A tryptophan, the only one in the target, sat in a helix near its C-terminus, at a site that also offered acidic side chains and stretches of loop. The target was an HTH luxR-type domain-containing protein from Streptosporangiales, and the binder was an antibody Fv. Structures and outcomes alike were computed rather than measured, so every effect on binding is a prediction.

Target sequence: MRVDDPTRMGLSKREAEVMELIATGHSNGEIAQRLFLSEKTVKNHVNRIYAKLGVESRDTAIGRWLGTTRSDDA

Starting design: VH: EVQLQQSGAELVRPGASVKLSCTASGFTLTDYIMHWVKQRPEQGLEWIGRIFPKYGSIRYAPKFQDKATITADTSSNTAYLQLSSLTSEDTAVYYCTRADWRTVGAMAYWGQGTTLTVSS VL: DIQMTQTTSSLSASLGDRVTISCRASQDVINFLNWYQQKPDGTVKLLIYYSSELASGVPSRFSGSGSGTDYSLTISNLEQEDIATYFCQQGLFGLATFGGGTKVEIK

Numbering is sequential along each chain. Binder residues are marked VH or VL, and unmarked residues belong to the target.

At the start, CDR-H2 lay against D59, I62, G63 and L66, while CDR-H3 reached G25 and H26. The VL loops covered the helix carrying E17 and E20, along with R34, W65 and the target's N-terminal segment. Each design was built on the best so far, the incumbent, and compared with it.

## Design 1: VH G56D

With VH G56D, predicted affinity was maintained. Neither glycine nor aspartate at this CDR-H2 position made steady contact with the target, so the new charge apparently had little to act on. The starting design remained the incumbent.

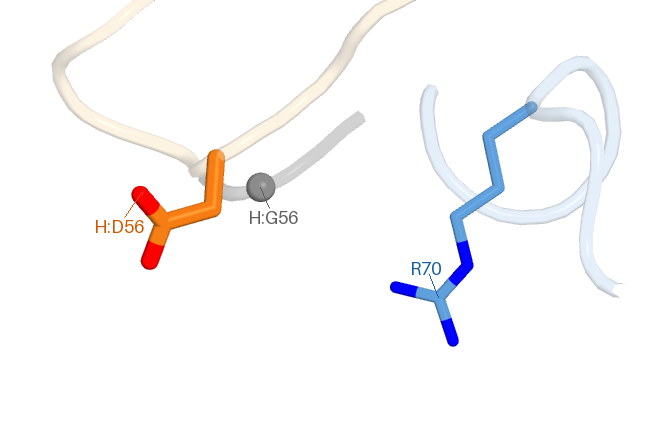
VH G56D near target R70, with the old side chain gray, the new one orange and target residues blue. In every panel, a dashed line is a polar contact in that particular model; only those that persist from model to model count as bonds in the text.

## Design 2: VH R50F

In the VH R50F variant, the modelled interaction was preserved. The CDR-H2 arginine had only grazed L66, whereas phenylalanine rested against it, a natural hydrophobic pairing. Elsewhere, the salt bridge from VL E53 to R34 disappeared, perhaps offsetting any gain. The replacement was not kept.

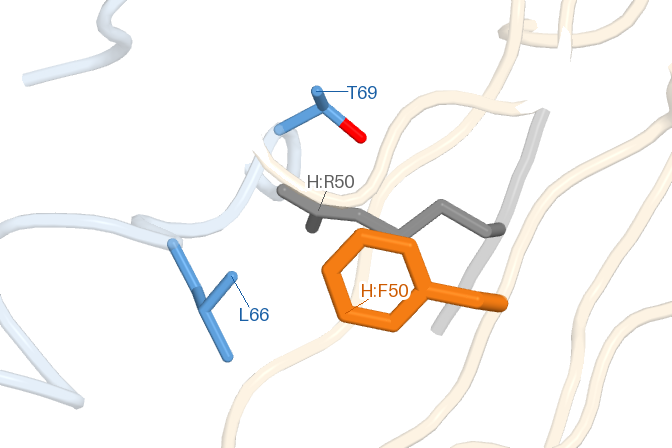
VH R50F with target L66 and T69.

## Design 3: VH G56Q

The predicted effect of VH G56Q on binding was neutral. Glutamine reached further than glycine but merely brushed T68, S71 and D72. This position seemed peripheral, and the incumbent stood.

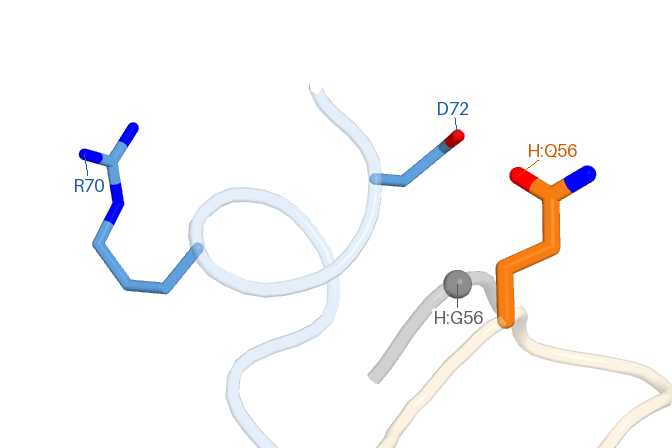
VH G56Q with target R70 and D72.

## Design 4: VH W101K

Introducing VH W101K raised predicted affinity greatly. The CDR-H3 tryptophan had simply leaned on G25. Lysine kept that contact, extended it to H26, hydrogen-bonded to H26 through its own backbone and formed a salt bridge with E30. VL D28 also settled against K13.

A flexible, positively charged side chain probably suited this spot because it could lie along the loop and still reach the carboxylate. This design became the incumbent.

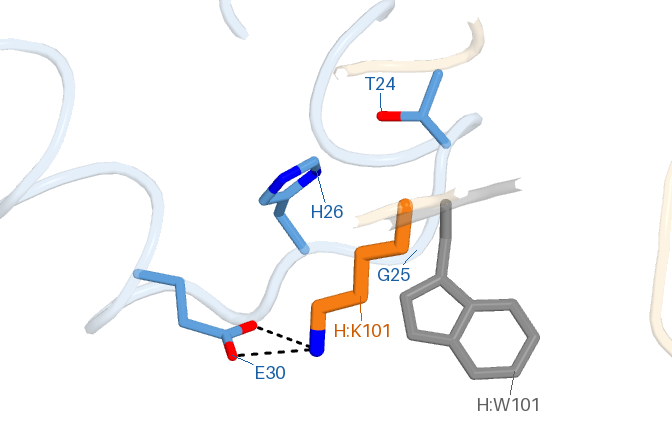
VH W101K with target T24, G25, H26 and E30.

## Design 5: VH Y55Q

After VH Y55Q, computed affinity held steady. Tyrosine had hydrogen-bonded to D59 and covered D59, I62 and G63. Glutamine retained I62 and bonded to the G63 backbone instead, while VH S57 lost its bond to the G67 backbone and VL D28 its packing against K13. The ring and its link to D59 appeared dispensable, but the incumbent stayed.

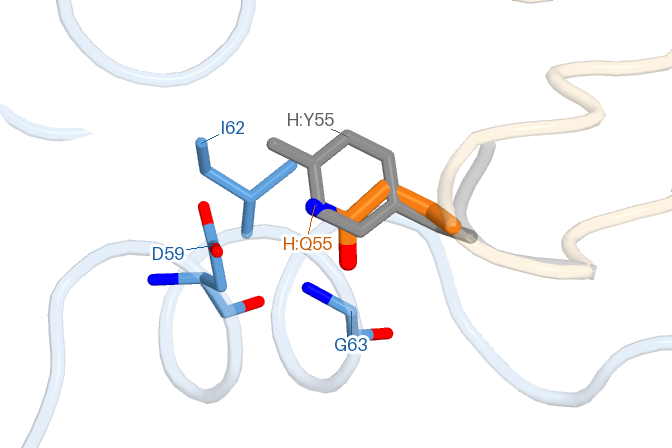
VH Y55Q with target D59, I62 and G63.

## Design 6: VH F52Y

The VH F52Y variant bound about as well in the model. Either ring sat against L66, and the added hydroxyl found no target partner. A new bond from VL Q27 to the D4 backbone brought no evident benefit, and the replacement was dropped.

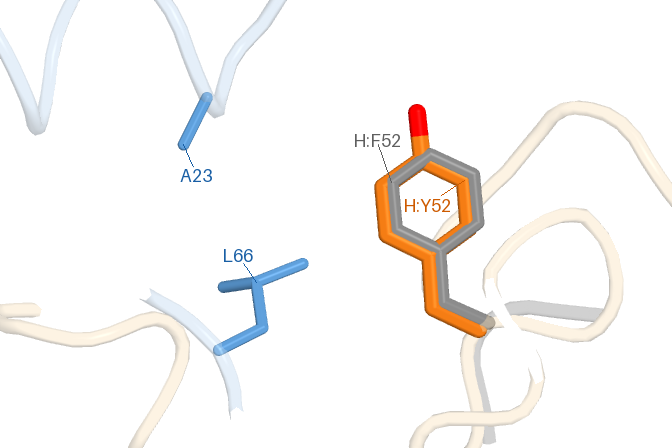
VH F52Y with target A23 and L66.

## Design 7: VH I33Q and VL L92F

The combined effect of VH I33Q and VL L92F on predicted binding was positive. In CDR-H1, isoleucine had made no steady contact, and glutamine only skimmed A23 and L66. In CDR-L3, phenylalanine kept the leucine's contacts with P6 and E20 and added A16 and W65.

Elsewhere, VH R59 formed a salt bridge with D4, VL F93 reached M9, and VL D1 no longer sat near the like-charged D4, although VL D28 and VL I30 lost some packing. The larger ring plausibly filled the space beside W65 better, but neither replacement was tested alone. Both entered the incumbent.

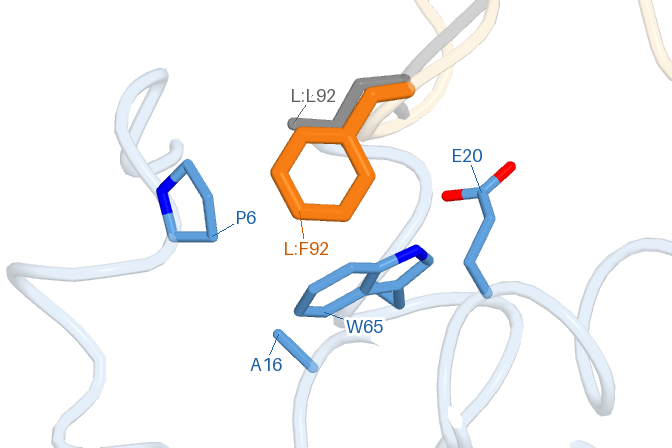
VL L92F with target P6, A16, E20 and W65.

## Design 8: VL F93R

Putting VL F93R into the binder raised its predicted affinity. Phenylalanine had lain against V3 through P6, M9 and W65. Arginine gave up the V3 to P6 stretch but kept M9, W65 and the main-chain bond to E20. It added hydrogen bonds to the T7 and W65 backbones and a salt bridge with D73.

Arginine's aliphatic stem can pack while its guanidinium serves carbonyls and carboxylates. That versatility apparently outweighed the losses, which also included VH R50 with the L66 backbone, VH R59 with D4 and VL F92 with P6. This became the incumbent.

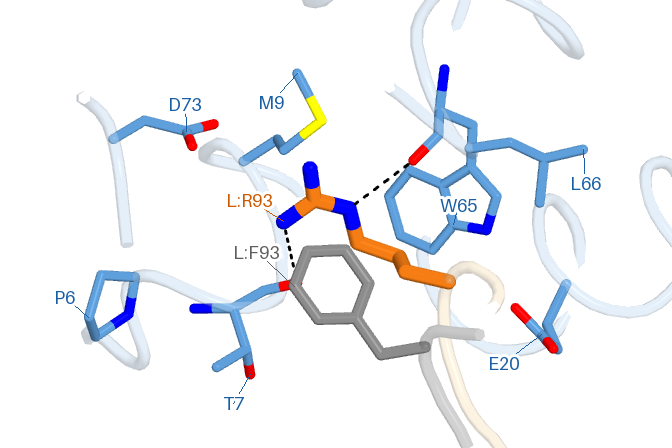
VL F93R with target P6, T7, M9, E20, W65, L66 and D73.

## Design 9: VL G94N

With VL G94N, predicted affinity worsened. Glycine had scarcely reached L66, whereas asparagine contacted W65 and L66 and bonded to the W65 backbone. Other contacts shifted: VL R93 gained D5, and VH Y55 and VH S57 gained L66, but they lost G63 and G67 respectively, and VL F92 lost W65.

The contacts alone did not explain the decline. Glycine's small size or backbone freedom may have helped seat the loop, and it was retained.

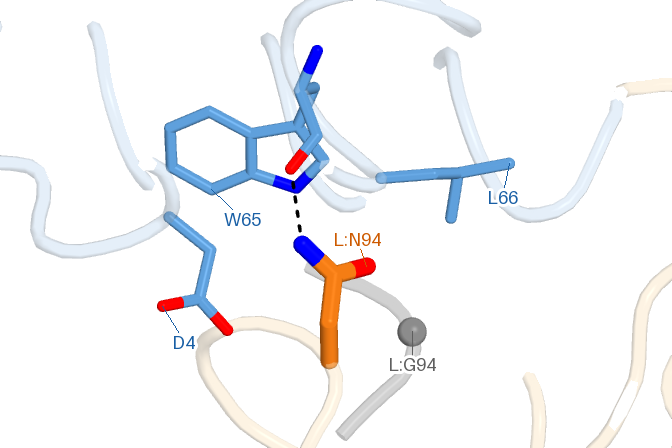
VL G94N with target D4, W65 and L66.

## Design 10: VH K101W and VL R93G

In the variant with VH K101W and VL R93G, the modelled interaction was greatly weakened. Tryptophan touched G25 and E30 but lost H26 and the salt bridge. Glycine kept only the main-chain bond to E20, giving up T7, M9, W65 and D73. VH R50 regained its bond to the L66 backbone.

The loss could not be apportioned, but it agreed with the earlier gains from each basic residue separately. The incumbent kept both.

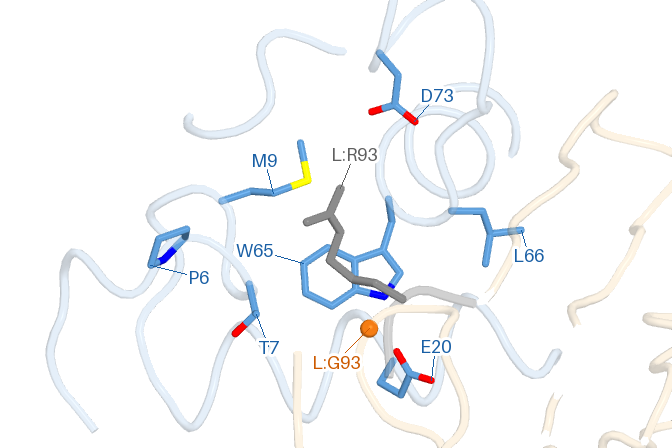
VL R93G with target P6, T7, M9, E20, W65, L66 and D73.

## Design 11: VL I30A and VL F32M

The computed effect of VL I30A with VL F32M was neutral. In CDR-L1, alanine kept E17 but lost K13, and methionine kept E20 but lost E17 and L21. VL Y50 exchanged its hydrogen bond to E17 for contact with L21, while VH V104 reached T24 and VL F92 reached T7. Neighbours seemed to compensate for the slimmer side chains. Neither replacement was kept.

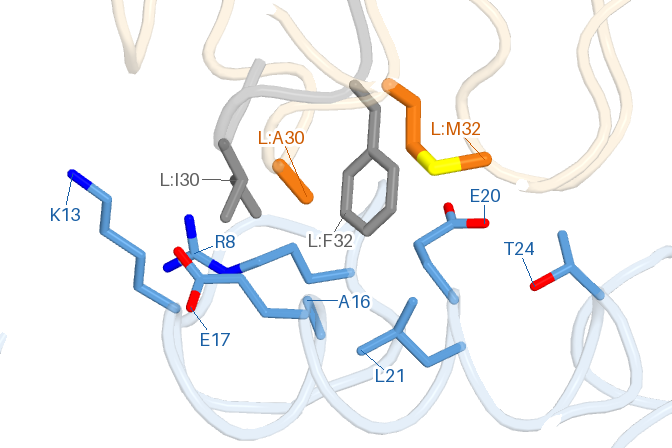
VL I30A and VL F32M with target R8, K13, A16, E17, E20, L21 and T24.

## Design 12: VH R59N and VL Q27E

Introducing VH R59N and VL Q27E left predicted affinity about where it was. Asparagine preserved the arginine's bond to the L66 backbone and added contact with T69, suggesting that the charge was unnecessary. Glutamate kept the glutamine's bond to T7 but lost that to D5, an unattractive partner for another acid. Despite new contacts from VH I58 to T68 and VL F92 to T7, the incumbent stood.

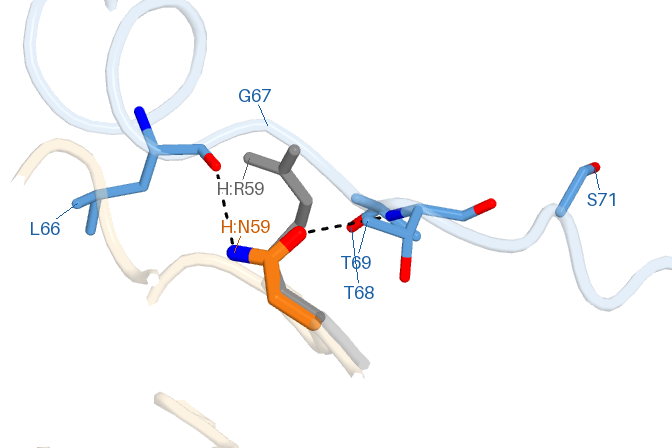
VH R59N with target L66, G67, T68, T69 and S71.

## Design 13: VH F52Y and VL F92D

With VH F52Y and VL F92D, predicted affinity fell. Tyrosine again matched phenylalanine against L66. In VL, the ring had contacted R8, E20 and W65; aspartate formed a salt bridge with R8 but abandoned the packing and put negative charge beside E20. New hydrogen bonds from VH K101 to G25 and VL D28 to R8 did not compensate.

Since VH F52Y had been neutral on an earlier incumbent, the aspartate was the likelier cause. Both were discarded.

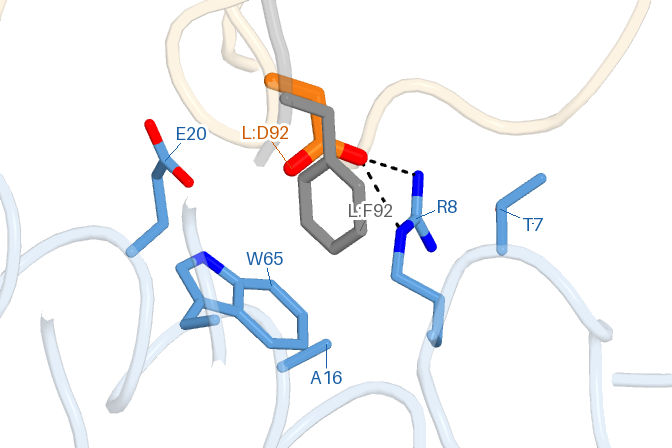
VL F92D with target T7, R8, A16, E20 and W65.

## Design 14: VH R59Y and VL F32D

In the variant carrying VH R59Y and VL F32D, the modelled interaction was much weaker. Tyrosine traded the bond to the L66 backbone for contact with G67, T68 and T69. Aspartate surrendered the phenylalanine's cover of E17, E20 and L21 and sat close to the like-charged E20. VH R50 and VH Y60 gained contacts, while VH Y55 lost D59 and G63.

Repulsion from E20 was a plausible contributor, though the replacements were not separated. The incumbent remained.

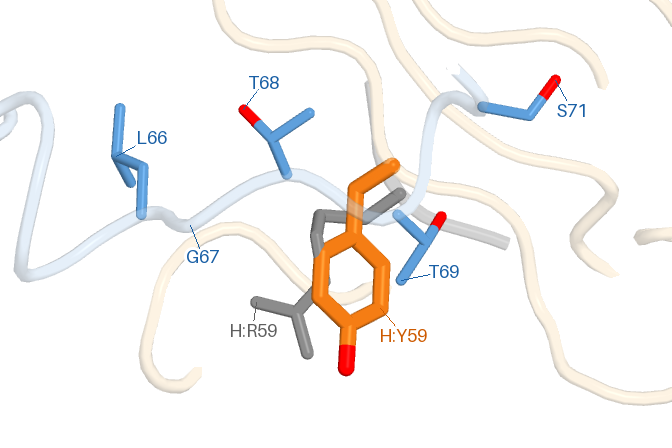
VH R59Y with target L66, G67, T68, T69 and S71.

## Design 15: VL Y50P and VL F92Y

The predicted effect of VL Y50P with VL F92Y was negative. In CDR-L2, tyrosine had bonded to E17 and lain against R34. Proline offered only a backbone bond to R34, and the VL E53 salt bridge vanished. The new tyrosine in CDR-L3 kept W65, contacted T7 and bonded to its backbone, but lost R8 and E20. Either replacement could have been responsible, and neither was kept.

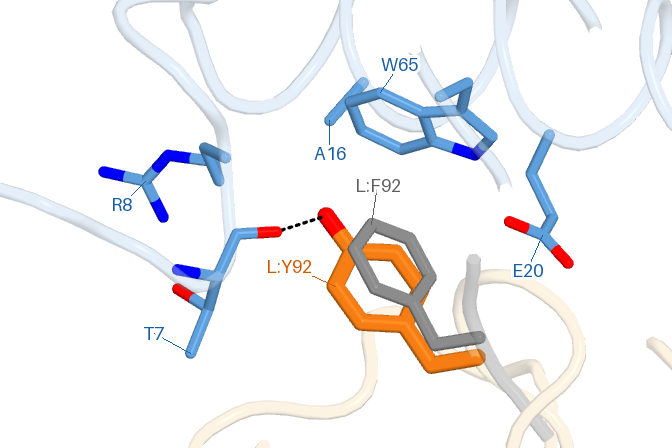
VL F92Y with target T7, R8, A16, E20 and W65.

## What the target favored

The best overall was design 8, carrying VH I33Q, VH W101K, VL L92F and VL F93R. Its interface was modelled with confidence, and its predicted binding was far better than that of the starting design.

Final design: VH: EVQLQQSGAELVRPGASVKLSCTASGFTLTDYQMHWVKQRPEQGLEWIGRIFPKYGSIRYAPKFQDKATITADTSSNTAYLQLSSLTSEDTAVYYCTRADKRTVGAMAYWGQGTTLTVSS VL: DIQMTQTTSSLSASLGDRVTISCRASQDVINFLNWYQQKPDGTVKLLIYYSSELASGVPSRFSGSGSGTDYSLTISNLEQEDIATYFCQQGFRGLATFGGGTKVEIK

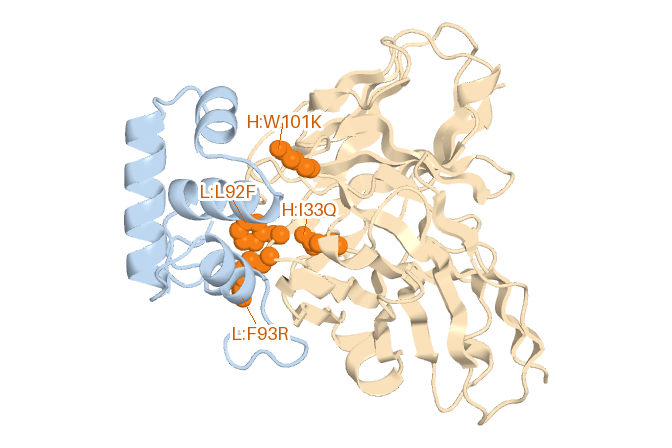
The final complex, with the target pale blue, the binder pale orange and side chains differing from the start as orange spheres.

The predictions most clearly favored long, basic side chains that both packed and reached an acid: VH K101 along G25 and H26 to E30, and VL R93 across M9 and W65 to D73. They also favored VL F92 against E20 and W65, although it arrived together with VH Q33.

Around these, the models accepted either phenylalanine or tyrosine at VH 52 against L66, tyrosine or glutamine at VH 55, and smaller nonpolar residues at VL 30 and VL 32. VH 56 offered little. The predictions favored keeping glycine at VL 94 and, less certainly, VL Y50 and VL E53 beside R34. They argued against stripping out the basic pair, and against aspartate at VL 32 or VL 92, where each weakened design had traded a ring for a negative charge next to the target's E20.